# Swapping residues in an antibody against ribosome hibernation promoting factor

The target, bacterial ribosome hibernation promoting factor: MKVELTSRHYEVPDRVKKYVNDEVSKLEKIHSKIVNCKVILDKSKEGEMAEINLHVSQKDFVISETSDDIIKSIDLAVAKMERQLKRFKGKRYSNARAINSRENL

The starting antibody Fv: VH: EVQLVQSGAEVKKPGASVKVSCKASGYTFTDNYYHWVRQAPGQGLEWIGYIFPPIDYTTYARKFQGRVTMTADTSTSTVYMELSSLRSEDTAVYYCARLKKFGHSYLDYWGQGTLVTVSS VL: DVQVTQSPSSLSASVGDRVTITCRSSQSVRWSNGKDSLSWYLHKPGKAPQLLIYEASNRASGVPDRFSGSGSGTDFTLTISSLQPEDFATYYCQQLKKSPYTFGQGTKVEIK

Here is the predicted structure of the unmutated complex.
């Protein structure tokens, strides 16, 4: 999986860059056919935003989380992406009940 | 068993520094944020800041910027809060508390508290 | 900063009374996933604070069902439906949406 990190409106510390790379790479343990991942980090008056764009086979997943702390935003975005990938991988039509776990982990 | 065990009470003079420890056990230390909260006599709870040990990432309330330093030692599962240039109004019980990385946003387990007394 | 204001600052009540404490934040504490980052804690002298309610309305494990939380966005309420002797304590709300993660000033619940 290729990871591309872009930052807007601020210089991202190396330890945060490494953290992003490490956390996003864990998504491959959930789904092995991830083609690429683009991460956007942004700092504005409205907050600190982390957006994850994940290309899996022919489907794109986009999660964007904003808080006043970039680490918190990264964690929330990754957790929500994990839930999306698990639902995508594990979806079965034999179950008439749709259980939608939209909560953060 | 989830536990946060803090260091013992301390008495300090104005201008000194204090370093309070908080040792975690019963869970994966590095999957958590560690917050510090204090309560001065007759006052409410006051948030100081947090540390995220995996990358030593810290966030402090503006009031404490420049006087507080939070550190972590992953080998001992311990977080520390050091407060410098102590004043009498820093007399308080200091608590550490845990927030799960992948959980809901709340402080679910708290240390027993450490009384820091600043007096001349 | 997000200011968090509790009301009342203190109250006197008898065992069996219904107690209502309010918490207002100066900004919404709602996350993008629709959840409110507002918690309630019980605090007794000489003890660590104890989590009662998280995300505005969910009881923490082991918390009796007489405790309930409600509200959303900026206005929140903790209700104790029938006050028990062990409930005489100081109660705090906390927002965890935006740093600094401020507490309300506290509500002391005293025996009448």
């Amino acid at each position: 999986m290729k990871v591309e990190l872009t930052s807007r409106h601020y210089e991202v510390p190396d330890r945060v860059k490494k953290y992003v790379n490490d956390e996003v790479s864990k998504l491959e343990k959930i789904h092995s056919k991830i083609v690429n991942c683009k991460v956007i980090l942004d700092k504005s008056k409205e907050g600190e935003m982390a957006e994850i764009n994940l290309h899996v086979s022919q489907k794109d997943f986009v999660i964007s989380e904003t808080s006043d702390d970039i680490i918190k935003s990264i964690d929330l975005a990754v957790a929500k992406m994990e839930r999306q990938l698990k639902r995508f991988k594990g979806k079965r039509y034999s179950n008439a009940r749709a259980i939608n776990s939209r909560e953060n982990l | 068993e989830v536990q946060l065990v803090q260091s013992g009470a301390e008495v300090k003079k104005p201008g000194a520094s204090v370093k309070v420890s908080c040792k975690a056990s019963g869970y994966t230390f590095t999957d958590n944020y560690y917050h510090w909260v204090r309560q001065a006599p007759g006052q409410g709870l006051e948030w100081i800041g947090y540390i995220f040990p995996p990358i030593d990432y810290t966030t402090y309330a503006r009031k404490f910027q420049g006087r507080v330093t939070m550190t972590a030692d992953t080998s001992t599962s311990t977080v520390y809060m050091e407060l410098s240039s102590l004043r009498s109004e820093d007399t308080a019980v200091y608590y550490c508390a845990r927030l799960k990385k992948f959980g809901h946003s709340y402080l679910d387990y708290w240390g027993q508290g450490t009384l820091v007394t600043v007096s001349s | 900063d997000v200011q968090v204001t509790q009301s009342p600052s203190s109250l006197s009540a008898s065992v069996g009374d219904r107690v209502t404490i309010t918490c207002r934040s100066s900004q919404s504490v709602r996350w993008s996933n629709g959840k409110d980052s507002l918690s309630w804690y019980l605090h007794k002298p000489g003890k660590a604070p104890q989590l009662l309610i998280y995300e505005a309305s969910n009881r923490a494990s082991g918390v009796p069902d007489r405790f309930s939380g409600s509200g959303s966005g900026t206005d929140f309420t903790l209700t104790i439906s029938s006050l028990q002797p062990e409930d005489f304590a100081t109660y705090y709300c906390q927002q965890l949406k935006k740093s600094p993660y401020t507490f309300g000033q506290g509500t002391k619940v005293e025996i009448k």

The target site combines helical residues, including Arg15, Tyr19, Glu23, Ile71, Lys72 and Asp75, with the end of a strand and an acidic loop at Asp68 and Asp69. Antibody residues are marked VH or VL, and unmarked residues are the target's. Numbering is sequential along each chain. All structures and changes in binding come from computation, not measurement.

## Round 1: VH I55N

Q: VH Ile55 rests against Tyr19 and Ile71. Suppose it becomes asparagine: what happens to binding?

A: It probably weakens greatly. No reliable pose emerges, but a polar amide seems ill suited to this hydrophobic patch.

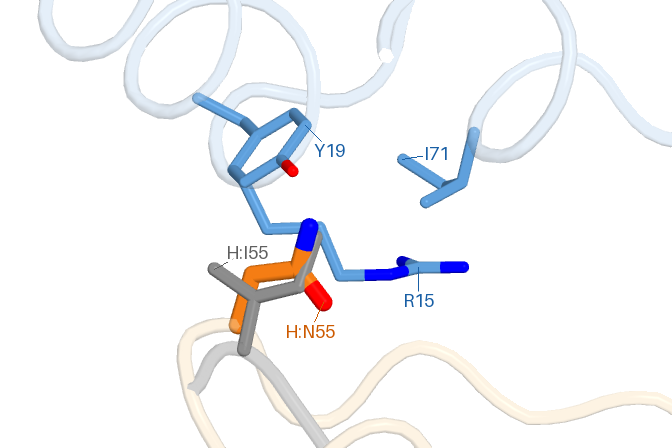
VH I55N near Arg15, Tyr19 and Ile71, with the old side chain gray, the new one orange and target residues blue. Each close-up shows one of several predicted models, with close polar atoms joined by dashes; a bond that most other predictions lack is treated as absent in the text.

## Round 2: VH K101L/VL N33D

Q: VH Lys101 forms a salt bridge with Glu23, hydrogen-bonds to Tyr19 and touches Asp75, close to the like-charged Lys26. VL Asn33 has no steady contact. Is swapping them for leucine and aspartate beneficial, detrimental or neutral?

A: Detrimental, by prediction, and the pose is uncertain. Losing the salt bridge is a plausible cause, though the swaps cannot be judged separately.

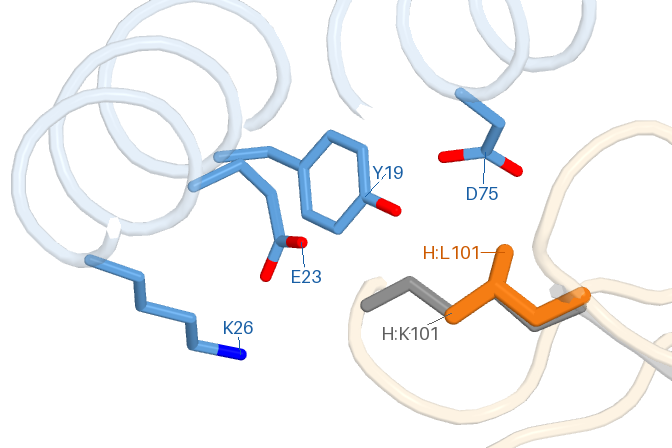
VH K101L with Tyr19, Glu23, Lys26 and Asp75.

## Round 3: VH H104Y

Q: VH His104 makes no lasting target contact. Which way does affinity move with tyrosine?

A: It is predicted to stay about level. The new ring grazes Lys72, which VH Tyr33 now also contacts, apparently to little effect.

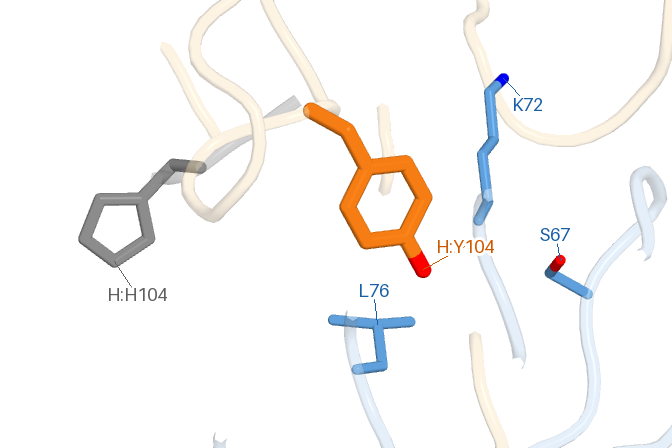
VH H104Y with Ser67, Lys72 and Leu76, the old binder overlaid on the new pose.

## Round 4: VL W31Y

Q: VL Trp31 lies against Ser67, Lys72 and Leu76. How does tyrosine look for binding?

A: Unremarkable, with little predicted change. A new hydrogen bond to Lys72 may offset the lost packing.

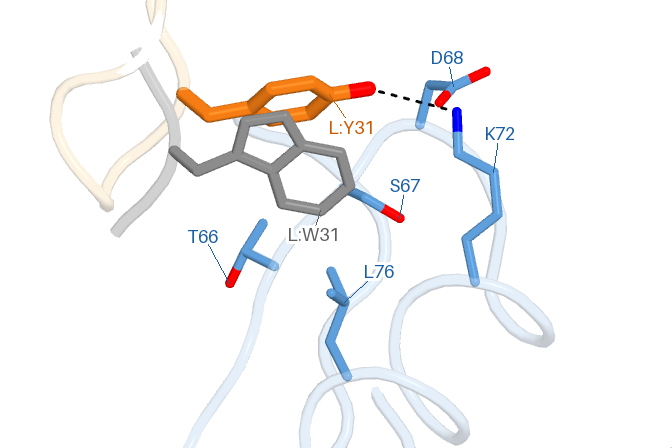
VL W31Y with Thr66, Ser67, Asp68, Lys72 and Leu76.

## Round 5: VH K101V

Q: Suppose valine replaces VH Lys101, the partner of Glu23 and Tyr19. What happens to binding?

A: It likely weakens sharply. There is no trustworthy pose, but a short, uncharged side chain cannot supply lysine's polar bonds, which probably explains the loss.

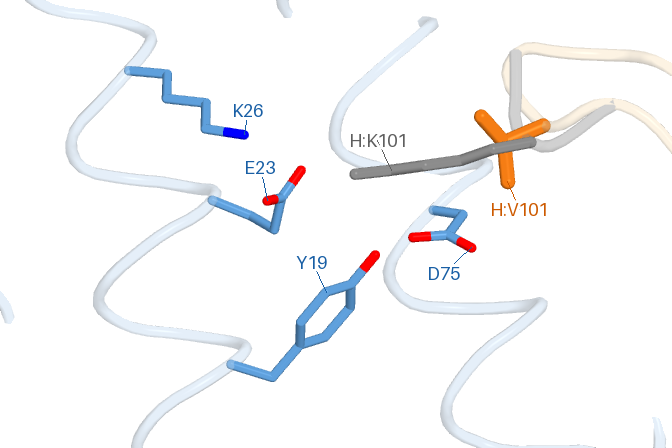
VH K101V overlaid on the earlier pose, with Tyr19, Glu23, Lys26 and Asp75.

## Round 6: VH Y33D

Q: VH Tyr33 contacts Ile71 and hydrogen-bonds to Asp75. Is aspartate beneficial, detrimental or neutral?

A: Strongly detrimental in the prediction, with no dependable pose. The swap presumably sacrifices aromatic packing while bringing a repelling charge toward Asp75.

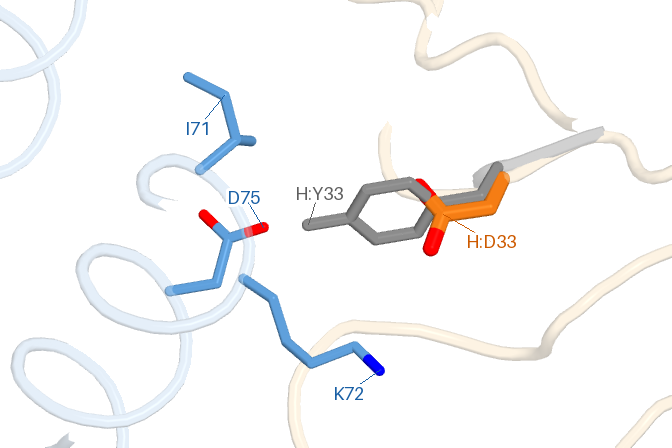
VH Y33D overlaid on the earlier pose, with Ile71, Lys72 and Asp75.

## Round 7: VH F102A

Q: VH Phe102 only brushes Ala79. Which direction does affinity take with alanine?

A: Upward, as modelled, and this variant replaces the start as the best design so far. Alanine lightly touches Asp75 and Ala79, while VH Tyr57 loses contact with Val16. These contacts do not explain the gain; perhaps the bulky ring hinders the loop's fit.

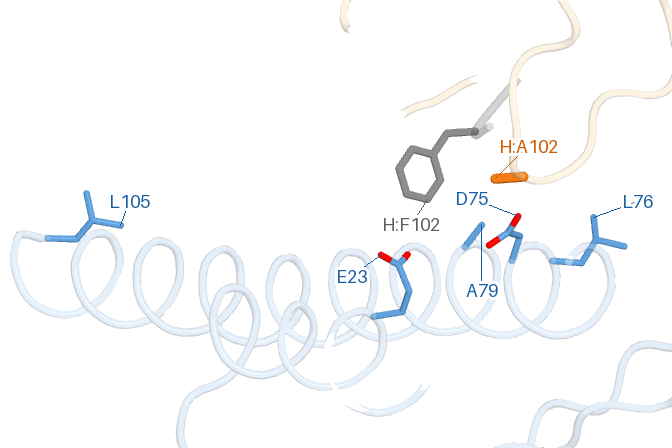
VH F102A with Glu23, Asp75, Leu76 and Ala79.

## Round 8: VH I55F

Q: VH Ile55 sits on Tyr19 and Ile71. How does phenylalanine look here?

A: Poor: predicted binding deteriorates. The residue keeps both contacts and adds packing and a backbone hydrogen bond with Arg15, so contacts alone do not explain the decline. The ring may fit awkwardly alongside VH Phe52, which uses the same patch.

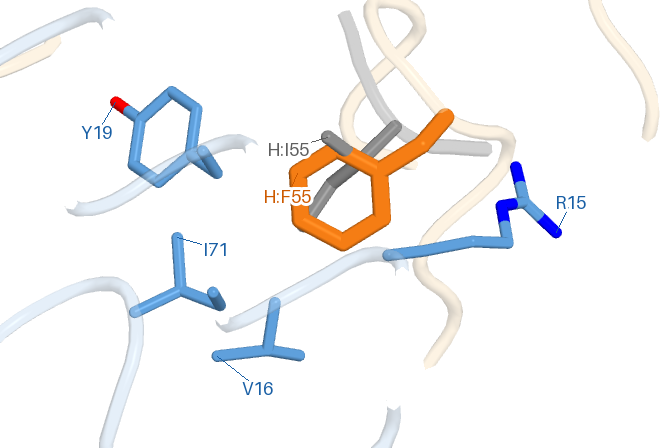
VH I55F with Arg15, Val16, Tyr19 and Ile71.

## Round 9: VH F52L/I55F

Q: VH Phe52 and VH Ile55 both press on Tyr19 and Ile71. Suppose they become leucine and phenylalanine: what happens to binding?

A: It likely improves, and both swaps are carried forward. VH Phe55 engages Arg15, Tyr19 and Ile71, while VH Leu52 only skims the surface. The pose shifts: VH Lys101 gains a salt bridge to Asp75, VH Tyr33 bonds to the Lys72 backbone, and VH Tyr50 loses its bond to Asp69. Since VH I55F alone does worse, leucine may make room for the ring, though VH F52L is never tried alone.

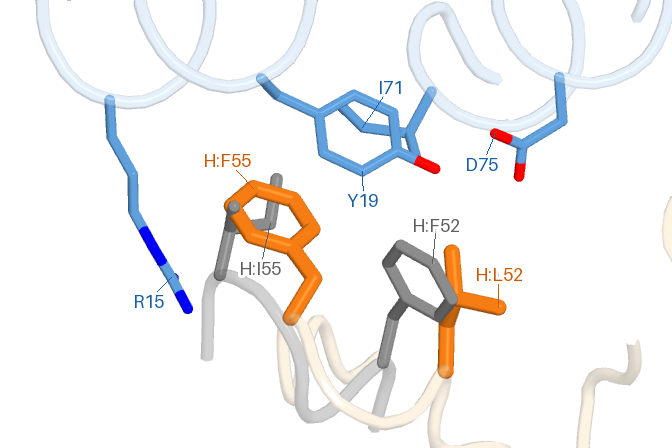
VH F52L/I55F with Arg15, Tyr19, Ile71 and Asp75.

## Round 10: VH K101L

Q: VH Lys101 now bridges Glu23 and Asp75. Which label fits leucine: beneficial, detrimental or neutral?

A: Detrimental, by a wide predicted margin. Leucine settles on Tyr19 and Ile71 in a shifted pose, and VH Tyr33 loses its bonds to Lys72 and Asp75. New packing and extra VL contacts apparently cannot replace the charge pairing.

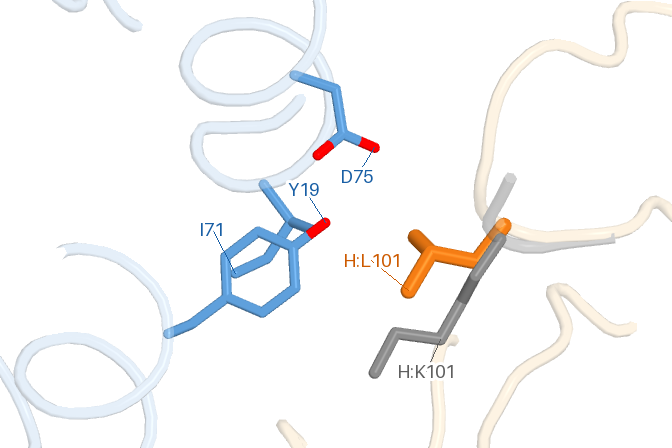
VH K101L with Tyr19, Ile71 and Asp75, the old binder overlaid on the new pose.

## Round 11: VH A102I

Q: VH Ala102 lightly touches Leu76, Ala79 and Arg83. Where does affinity go with isoleucine?

A: Downward, by prediction. Isoleucine packs against Ala79, but VH Tyr33 loses Lys72 and VL Trp31 loses Thr66. Bulk here seems to disturb the fit elsewhere.

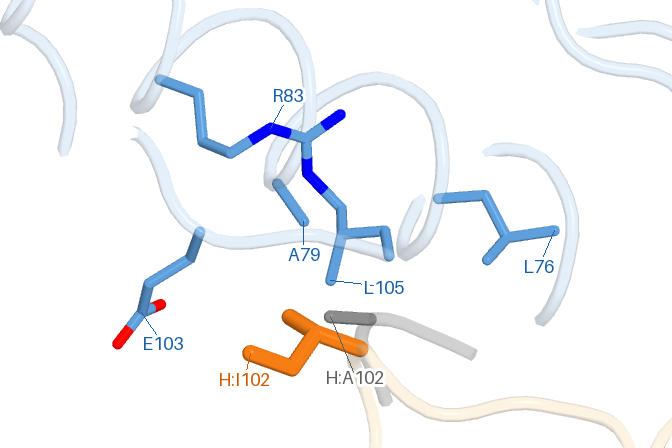
VH A102I with Leu76, Ala79 and Arg83.

## Round 12: VH G103S

Q: VH Gly103 just reaches Leu76. How does serine look for binding?

A: Promising: computed binding improves, and the swap joins the best design so far. Serine itself still only grazes Leu76. However, VH His104 now contacts Lys72 and hydrogen-bonds to Asp75, and VH Leu52 settles against Tyr19, while VH Tyr33 releases Lys72 and VH Lys101 loses its Asp75 salt bridge. Replacing flexible glycine may favor a loop shape that brings the histidine into play.

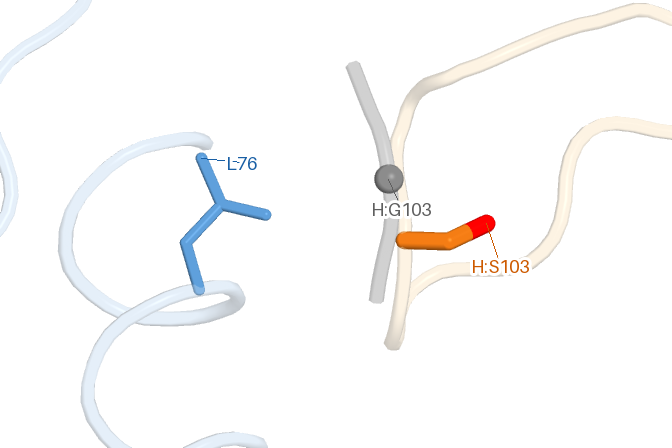
VH G103S with Leu76.

## Round 13: VL W31L

Q: VL Trp31 now lies on Ser67 and Asp68. What if leucine takes its place?

A: Binding probably changes little. Leucine scarcely meets Lys72 and VL Tyr101 loses its bond to Asp68, but new hydrogen bonds from VL Ser32 to Glu65 and the Thr66 backbone may compensate.

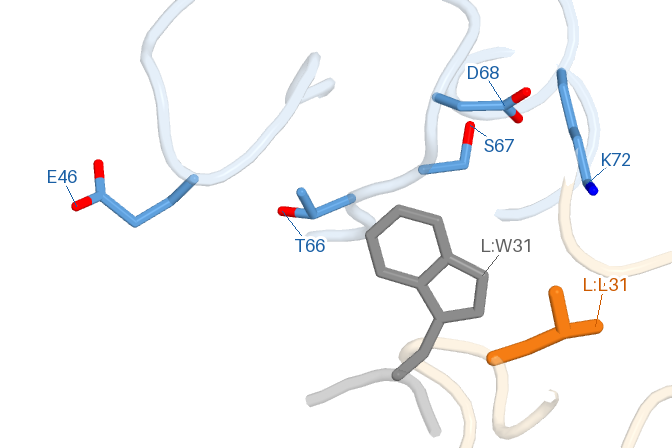
VL W31L with Thr66, Ser67, Asp68 and Lys72.

## Round 14: VH S103V

Q: VH Ser103 has only glancing contact with Leu76. Is valine beneficial, detrimental or neutral?

A: Neutral, as computed, so serine stays. Valine touches Leu76 just as faintly, suggesting that loop shape matters more than serine's hydroxyl.

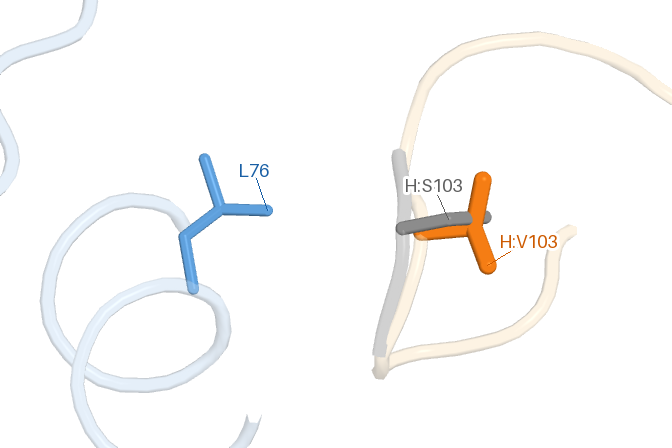
VH S103V with Leu76.

## Round 15: VH H104P/VL W31L

Q: VH His104 contacts Lys72 and Leu76 and bonds to Asp75, while VL Trp31 covers Ser67 and Asp68. Which way does affinity move with proline and leucine, respectively?

A: It is expected to fall. Proline keeps the packing but loses the hydrogen bond, and leucine makes no steady contact. Because VL W31L alone is neutral, proline is the likelier cause, through the missing bond or a constrained backbone.

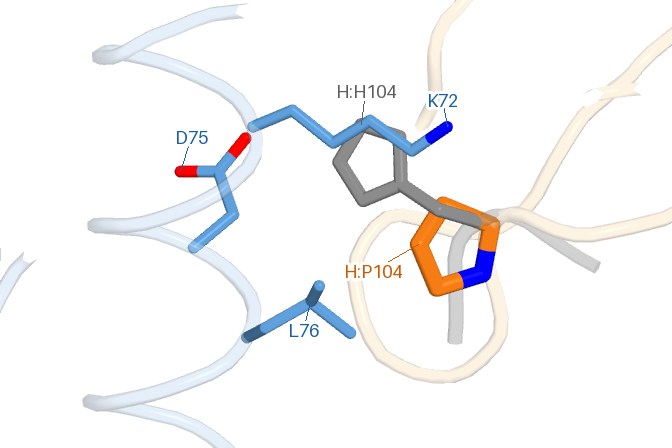
VH H104P with Lys72, Asp75 and Leu76.

## Round 16: VH F55I/A102L

Q: VH Phe55 spans Arg15, Tyr19 and Ile71, while VH Ala102 skims Leu76, Ala79 and Arg83. How do isoleucine and leucine look in their places?

A: Very poor, with a large predicted loss. VH Ile55 keeps the backbone bond to Arg15 but packs only against Tyr19, and VH Leu102 presses on Ala79. Reduced coverage at one position and crowding at the other may both contribute.

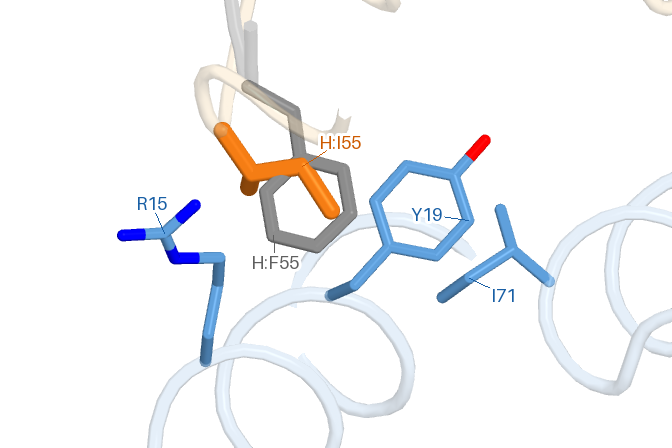
VH F55I with Arg15, Tyr19 and Ile71.

## Round 17: VH F55V

Q: Suppose valine replaces VH Phe55 on Arg15, Tyr19 and Ile71. What happens to binding?

A: It probably weakens. Valine retains only Tyr19. VH Tyr33 and VH Leu52 pick up Ile71 and VH Tyr50 regains Asp69, but this seems too little to replace the ring's reach and the backbone bond to Arg15.

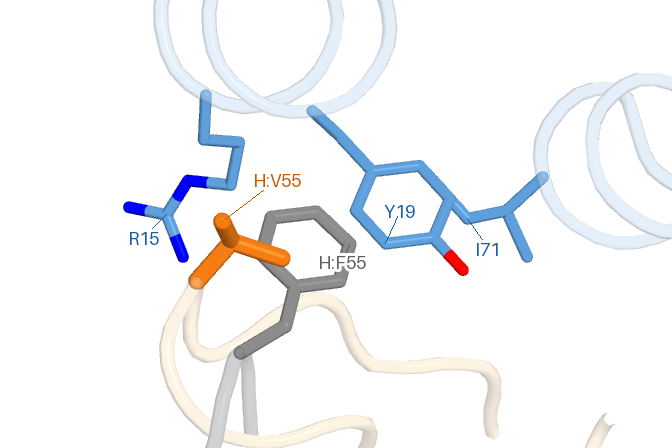
VH F55V with Arg15, Tyr19 and Ile71.

## The overall best: VH F52L/I55F/F102A/G103S

The round 12 design, with VL unchanged, is predicted to bind far better than the start, and its interface is modelled with confidence.

Its sequence: VH: EVQLVQSGAEVKKPGASVKVSCKASGYTFTDNYYHWVRQAPGQGLEWIGYILPPFDYTTYARKFQGRVTMTADTSTSTVYMELSSLRSEDTAVYYCARLKKASHSYLDYWGQGTLVTVSS VL: DVQVTQSPSSLSASVGDRVTITCRSSQSVRWSNGKDSLSWYLHKPGKAPQLLIYEASNRASGVPDRFSGSGSGTDFTLTISSLQPEDFATYYCQQLKKSPYTFGQGTKVEIK

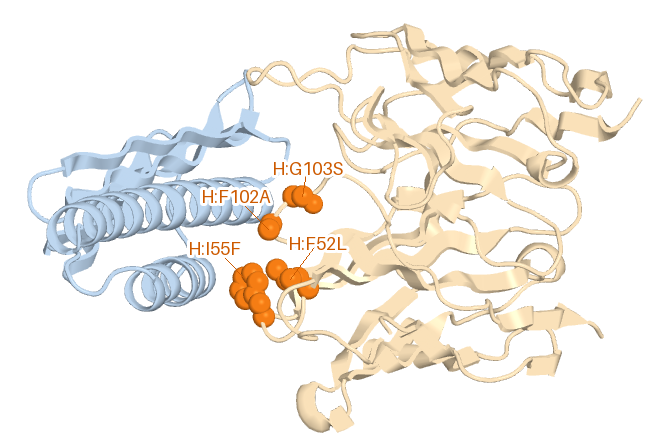
The final complex, with the target pale blue, the binder pale orange and side chains that differ from the start as orange spheres.

## What this target wants

The predictions favor hydrophobic cover over Tyr19 and Ile71, best supplied by VH Phe55 together with VH Leu52. Near Glu23 and Asp75 they favor a long, positive side chain, VH Lys101, and hydrogen-bonding rings, VH Tyr33 and VH His104. VH Tyr57, VL Tyr101 and the VL Ser99 backbone bond to the acidic loop, and VH Asp31 pairs with Lys26, though no swap tests these.

VH position 102 does best small, VH 103 accepts serine or valine, and VL 31 tolerates tyrosine or leucine. The predictions argue against hydrophobic replacements at VH 101, an acid at VH 33, bulk at VH 102, small or polar residues at VH 55, phenylalanine at both VH 52 and 55, and probably proline at VH 104.